The target is the sigma 54 modulation protein / S30EA ribosomal protein from Actinomycetes.

Target sequence: MSEPQDARTGILDEVLHLSGGFSEADRPWVREALSGLVPHLSRWDPESMLLDVSVKHRDGKEQQVTLRAELPGYPPLVAKATERNLERAMAEAKRQLIQQIEDEKKKREPKSNRLLRKKMT

Starting nanobody, numbered sequentially along its chain: EVQLVESGGGLVQPGGSLTLSCAASGFTVSEATMAWYRQAPGKKRELVAAIFTDGYTIYMDSVKGRFTISRDNAKNSVYLQMNSLRAEDTAVYYCARFHSRGHLHASWGQGTLVTVSS

Backbone model:
């Protein structure tokens, strides 16, 4: 059924892939942890995107979360974070990915929409 | 002039196998994330498998262990090996490229039909 209660959770149900180190049992908490991505993804058709999350060294001292995103018109985006706590690693990888998305968005804005020019001239 | 041409679809019995091919021109397949999507009548197009530029692969849950995505850089082609086919795998399969700067759609081929039927 295409009846999502919240656009934030609905898009992740369609685009989020769990891989290496995660299983489907993890999906509910991973979806919640990554819910902050949804506003940054709302401009694209879910069928045009890929979002993948994986973890290395799970339950060890240095748990490394990797987020991979393919967004129309953007270069491949990869965010990695290493923390002792898995939830902190996930949150940090999420923040880095959001920053990368916003940085790419700014590169595509018309110059007339920004304060310019001191740095660029 | 990016072009993606799918082939290899056909009619197959449940439990059978098919290999889909996607011949690419206008770009090098190893430099883009490549994917297979499928769409059955009356359903949304869904991601089946993808291969990232570093070779990392992902699959939708229902095809894990049965389907394998690969690429052959010498032939500039991407493949989907489909084994243990089921009736629910019946769909038009599309090759897609995820690459470009700007607000463009992923590039698609014309699709190749796979029918799994007794």
């Amino acid at each position: 059924m295409s009846e999502p209660q919240d656009a934030r959770t609905g898009i992740l149900d369609e685009v989020l892939h769990l891989s290496g180190g995660f299983s489907e049992a993890d999906r509910p908490w991973v979806r919640e942890a990554l819910s902050g991505l949804v506003p940054h993804l709302s401009r694209w058709d879910p069928e045009s995107m890929l979002l993948d999350v994986s973890v290395k060294h799970r339950d060890g001292k240095e748990q490394q979360v990797t987020l991979r995103a393919e967004l129309p018109g953007y270069p491949p985006l990869v965010a990695k974070a290493t923390e002792r706590n898995l939830e902190r690693a996930m949150a940090e990888a999420k923040r880095q990915l959001i920053q990368q998305i916003e940085d790419e968005k700014k590169k595509r804005e018309p110059k007339s929409n920004r304060l310019l020019r001191k740095k660029m001239t | 002039e990016v072009q993606l041409v799918e082939s290899g679809g056909g009619l197959v019995q449940p439990g059978g196998s098919l290999t889909l091919s996607c011949a690419a021109s206008g770009f090098t397949v190893s430099e883009a994330t490549m994917a297979w999507y499928r769409q059955a009548p009356g359903k949304k197009r869904e991601l089946v498998a993808a291969i990232f530029t570093d070779g990392y692969t992902i699959y939708m849950d229902s095809v894990k262990g049965r389907f394998t995505i690969s690429r052959d850089n010498a032939k500039n082609s991407v493949y989907l090996q489909m084994n243990s086919l089921r009736a629910e795998d019946t769909a038009v399969y599309y090759c897609a490229r995820f690459h470009s700067r700007g607000h463009l759609h992923a590039s698609w081929g014309q699709g190749t039909l796979v029918t799994v039927s007794s």

Everything said here about structures and binding comes from computed predictions rather than measurements.

The first mutant, T57->A in the binder's CDR2, is expected to make little difference. Neither threonine nor alanine holds a steady contact with the target, which probably explains the tolerance. The binder shifts and its F98 leaves target S48, at no apparent cost. The starting nanobody remains the best design so far.

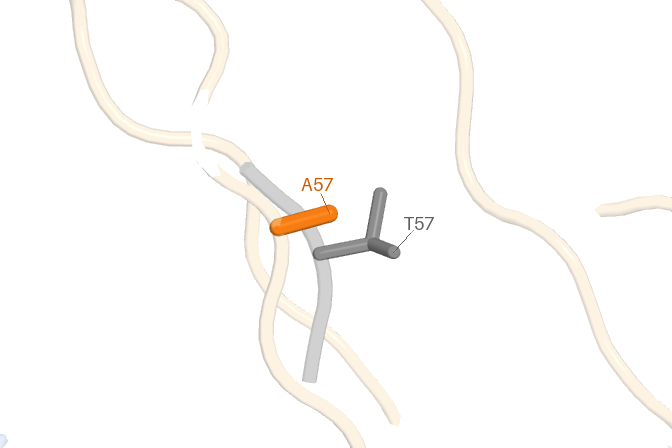
T57->A, with the old side chain gray and the new one orange; target residues, blue in the close-ups, are too distant to appear here. The close-ups each come from a single predicted structure, whose polar contacts are dashed; some don't hold up in repeat predictions, and the text doesn't count them.

The CDR2 pair D54->Y + Y56->L is expected to hurt badly. In the starting design, binder D54 forms a salt bridge with target R68, while binder Y56 lies against that arginine and hydrogen bonds to target S19. The mutant has no reliable predicted pose, so its contacts are unknown. Taking both a negative charge and an aromatic face away from the arginine is a plausible cause, and the edits are dropped.

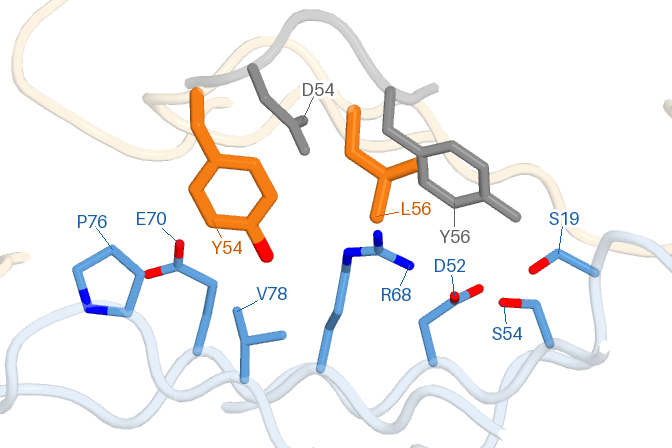
D54->Y + Y56->L, with target S19, D52, S54, R68, E70, P76 and V78.

In CDR3, F98->Y + S100->H + L104->E is expected to hurt greatly. Binder F98 originally rests against target S48, M49, L50 and E70, whereas binder S100 only grazes target G73 and Y74, and binder L104 grazes target P72. The mutant cannot be placed with confidence. An added hydroxyl at the closely packed position 98 may be hard to accommodate, but the three edits cannot be separated, and none is kept.

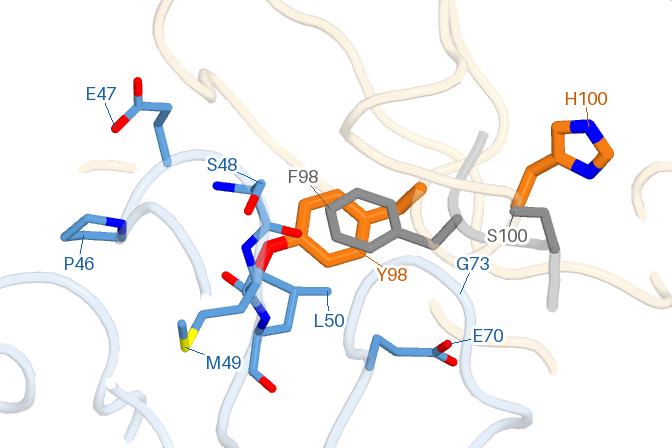
F98->Y and S100->H, with target P46 through L50, E70 and G73.

The single CDR3 edit G102->Y is expected neither to help nor to hurt. The glycine's backbone hydrogen bonds to the backbone of target G73, and the tyrosine finds no lasting partner. Binder F98 also loses target S48 and M49, while binder H99 gains packing against target P72. These changes may roughly cancel, and glycine stays.

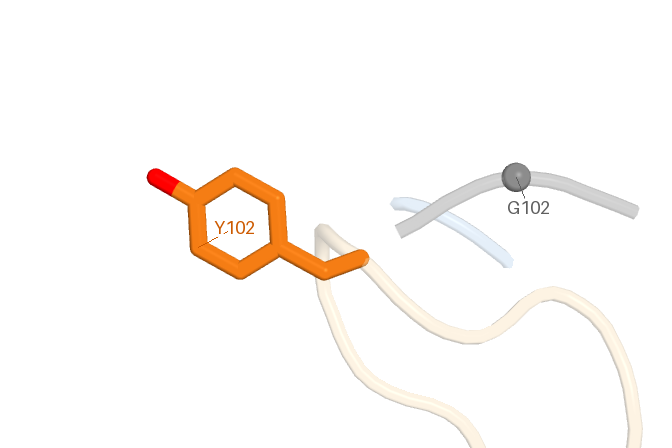
G102->Y, with the old binder laid onto the new pose and no target residue near enough to draw.

Changing CDR2 with F52->M + D54->I + Y56->R is expected to hurt severely. All three original side chains meet target R68, and binder F52 also covers target L50 and E70. No dependable pose emerges for the mutant. It replaces two rings and an acid around a positive target residue while adding a positive charge of its own, which is likely a poor match. The starting design stands.

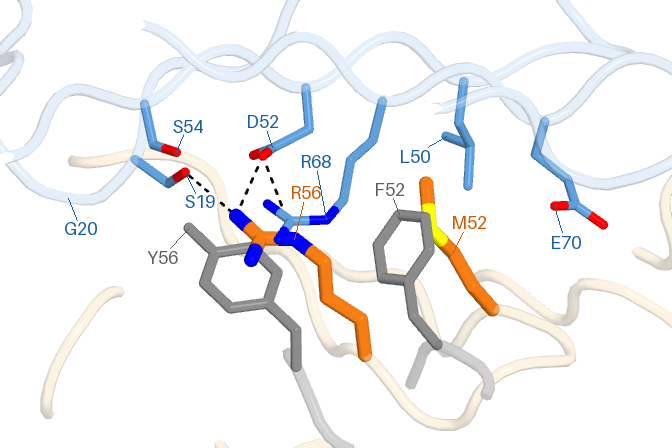
F52->M and Y56->R, with target S19, G20, L50, D52, S54, R68 and E70.

Predicted binding is about the same with S100->G + R101->P + L104->D. Glycine gives up the serine's faint contact with target G73 and Y74, and proline removes a positive charge that sat near target R108. Binder D104 brushes target P72 and G73, much as the leucine brushed P72. This stretch of CDR3 seems to contribute little through its side chains, and the edits are not carried forward.

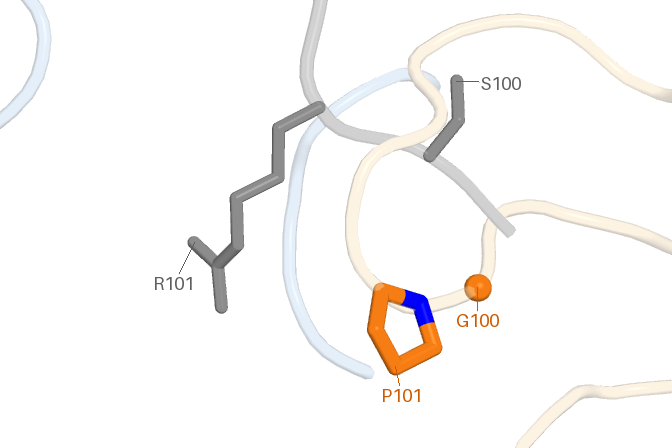
S100->G and R101->P, with the old binder laid onto the new pose and no target residue within drawing range.

The mutant F98->K + R101->P is expected to be roughly neutral. Lysine trades the ring's packing against target S48, M49, L50 and E70 for a hydrogen bond to the backbone of target E47. Proline again removes the like charge near target R108 and makes no stable contact. The polar bond may compensate for the lost packing, but the best design so far is unchanged.

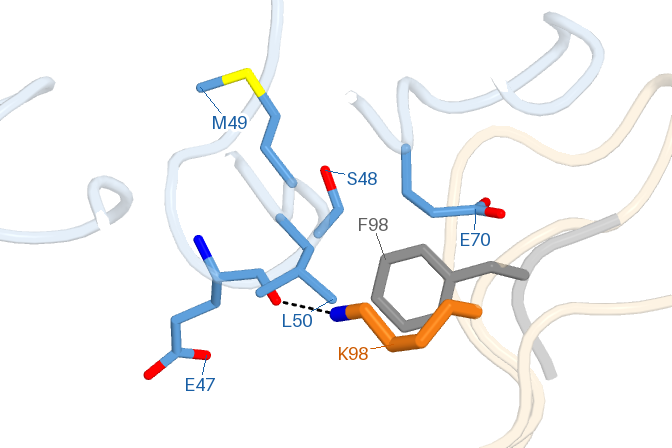
F98->K, with target E47, S48, M49, L50 and E70.

On its own, A50->K in CDR2 is expected to hurt a great deal. The alanine just reaches target L50, and with lysine there is no trustworthy pose. A long, charged side chain probably has neither room nor a partner beside that hydrophobic leucine. A position with little contact can thus still be restrictive, and alanine is retained.

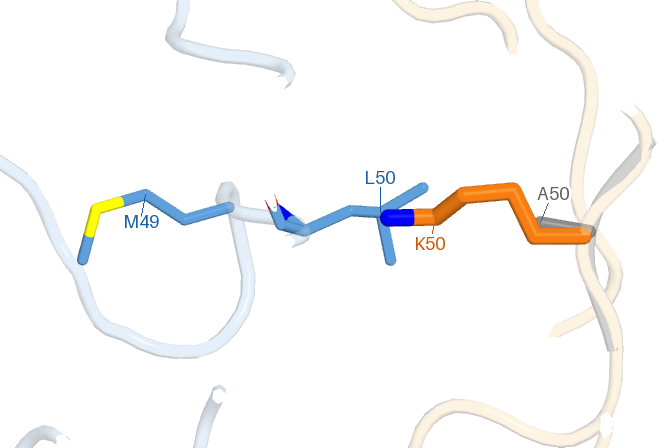
A50->K, with the mutant laid onto the earlier pose beside target M49 and L50.

Next comes G102->L, which is expected to leave binding much as it is. Like tyrosine, leucine forfeits the backbone bond to target G73 without making a steady contact. Binder H99 again picks up target P72, and binder F98 loses target S48. Two different replacements now suggest that the glycine's bond is dispensable, though neither is adopted.

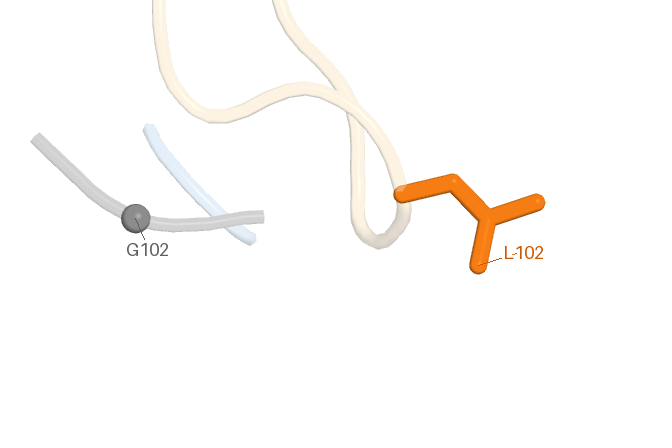
G102->L, with the old binder laid onto the new pose and no target residue close enough to show.

Together, F52->Y + D54->W + F98->R are expected to hurt heavily. They alter both binder phenylalanines that lie against target L50 and E70, and they remove the salt bridge to target R68. The mutant's placement is too uncertain to assign new contacts. Crowding by larger side chains and loss of the charge pair are both possible causes, and all three edits are discarded.

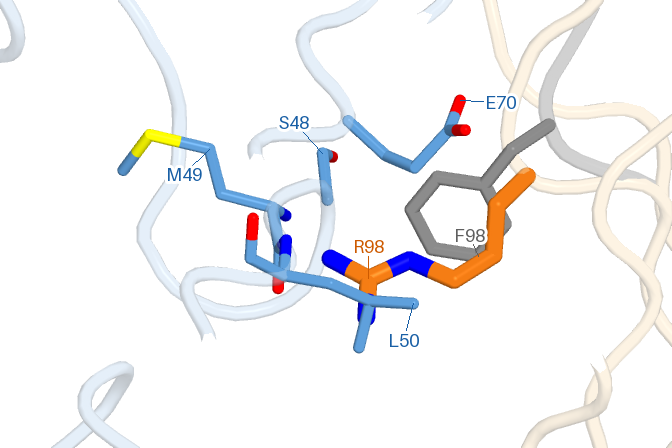
F98->R, with the mutant laid onto the earlier pose beside target S48, M49, L50 and E70.

The CDR2 edit Y56->W is expected to help. Tyrosine hydrogen bonds to target S19 and leans on R68. Tryptophan keeps the arginine contact, spreads over target S19, G20 and S54, and hydrogen bonds to target D52. Its broader ring and NH donor plausibly suit this patch, where an arginine and an acid lie close together. Elsewhere, binder F52 gains target D52 and binder H99 gains target L71 and P72, while binder F98 releases target S48 and M49. This mutant becomes the best design so far.

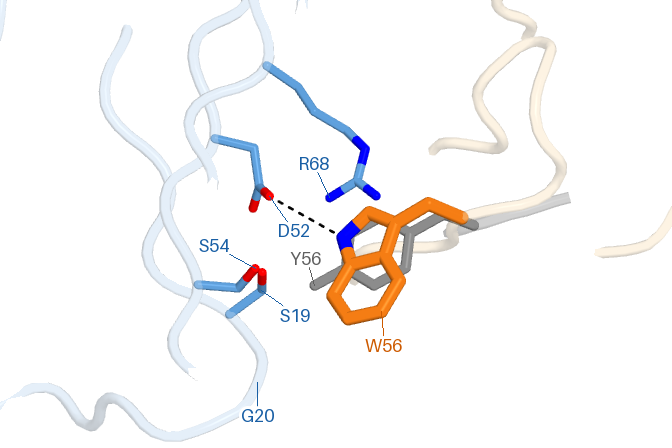
Y56->W, with target S19, G20, D52, S54 and R68.

Added to that design, T33->A + F98->K is expected to help greatly. In CDR1, alanine still touches target E70 but gives up the threonine's hydrogen bond to it. The pose shifts, and binder T53 now bonds to that glutamate through both backbone and side chain. In CDR3, the phenylalanine lay against target L50 and E70; the lysine runs along target S48 and L50 and donates a hydrogen bond to the backbone of target E47. Binder A50 settles against target L50 as binder I58 leaves it, while binder F52 loses target D52 and binder W56 loses target S54.

One reading is that the smaller residue at 33 frees the glutamate for a new partner, while lysine supplies both a nonpolar stem and a bonding tip. Lysine at 98 appeared earlier in a neutral mutant, so context seems to matter, and neither edit can take sole credit. Both are carried forward.

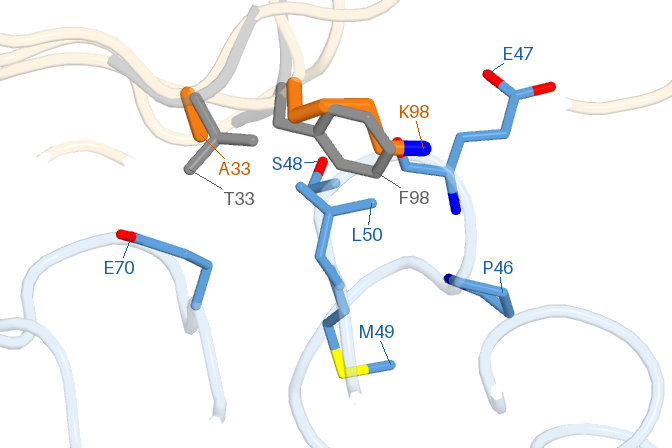
T33->A + F98->K, with the old binder laid onto the new pose beside target P46 through L50 and E70.

The mutant T53->Q + D54->L is expected to hurt sharply against the best design so far. It replaces the threonine bonded to target E70 and the aspartate that pairs with target R68 and touches P76. No convincing pose results. Although binder D54 sits near the like charge of target E70, any relief from removing it appears outweighed by disturbing these polar contacts. Neither edit is kept.

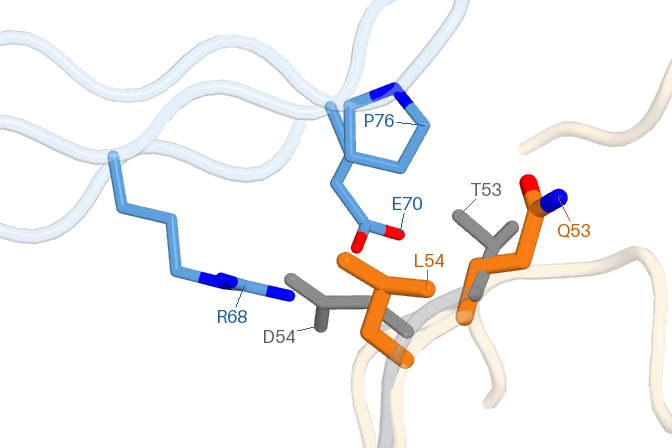
T53->Q + D54->L, with target R68, E70 and P76.

The combination W56->Y + H99->G + L104->P is expected to help. The restored tyrosine keeps the tryptophan's hydrogen bond to target D52 and its contact with R68, and also packs against that aspartate. Glycine at 99 gives up the histidine's bond to target E70 and its packing against target E70, L71 and P72, and instead forms a backbone-to-backbone bond with target S48. Binder L104 and A106 both had backbone bonds to that serine; these disappear, and binder P104 only skims target S48 and P72.

A flexible glycine may let CDR3 bring a different part of its backbone to the target, although no edit is tested alone. The advantage of tryptophan at 56 may also have depended on the earlier pose. All three edits enter the best design so far.

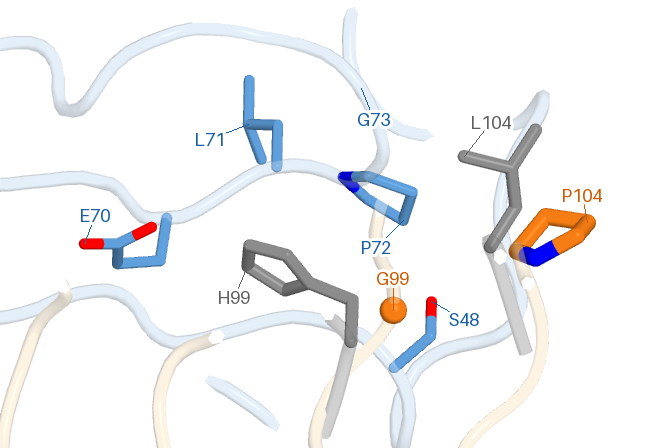
H99->G and L104->P, with target S48, E70, L71, P72 and G73.

Introducing T53->P + G99->S is expected to hurt considerably. Binder T53 bonds to target E70 and binder G99 to the backbone of target S48, and the mutant yields no credible pose. Proline has neither a hydroxyl nor a backbone NH to offer the glutamate, and serine may disfavor the loop shape that glycine allows. Either could be responsible, and both are set aside.

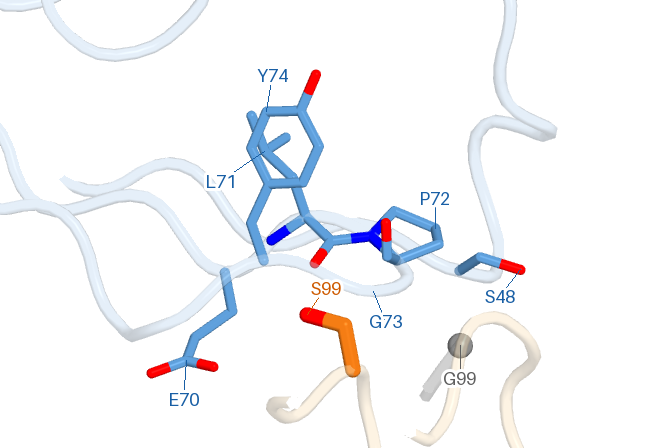
G99->S, with target S48 and E70 through Y74.

The pair D54->K + G99->V is expected to hurt by a wide margin. Lysine keeps the contact with target P76 but loses the salt bridge to target R68. Valine presses against target E70 and lacks the glycine's backbone bond to target S48. Binder T53 moves its packing from target E70 to P76, and new hydrogen bonds join binder Y56 to target S19 and binder P104 to target S48. These gains apparently cannot make up for the losses, and the edits are dropped.

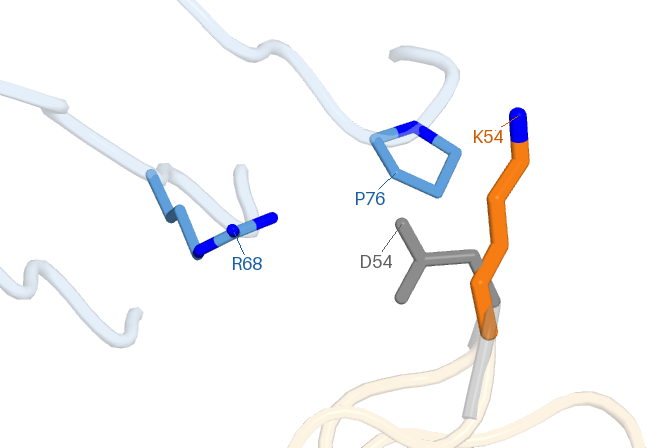
D54->K, with target R68 and P76.

The best design overall carries T33->A + F98->K + H99->G + L104->P, with position 56 back at tyrosine. It is predicted to bind far better than the start, and its interface is modelled with confidence.

Final sequence: EVQLVESGGGLVQPGGSLTLSCAASGFTVSEAAMAWYRQAPGKKRELVAAIFTDGYTIYMDSVKGRFTISRDNAKNSVYLQMNSLRAEDTAVYYCARKGSRGHPHASWGQGTLVTVSS

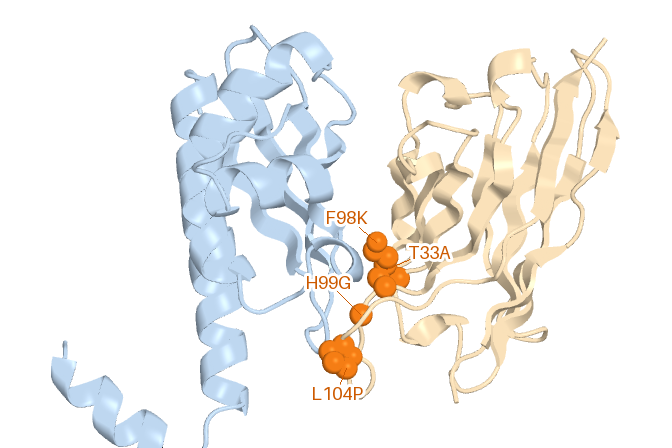
The whole final complex, with the target pale blue, the binder pale orange and the side chains that differ from the start as orange spheres.

The predictions favor a binder whose CDR2 covers the target's strand residues L50, D52, R68 and E70. That means an aromatic ring at binder position 52, a small hydrogen bond donor with a free backbone NH at 53, an acid at 54 facing target R68, and an aromatic donor, tyrosine or tryptophan, at 56. Alanines at binder positions 33 and 50 fit against target E70 and L50, while binder I58 and the backbone of Y59 hold target H17.

In CDR3, the favored combination is lysine at 98 and glycine at 99, which bond to the backbone of target E47 and S48. Binder H105, A106 and framework W108 extend this patch to target D45 and E47. Binder positions 100 to 102 and 104 appear more tolerant, as does 57.

The predictions argue against a long, charged side chain at binder position 50. They also disfavor every mutant that replaces binder F52, T53, D54 or G99, although those edits always come with others, so their individual costs remain uncertain.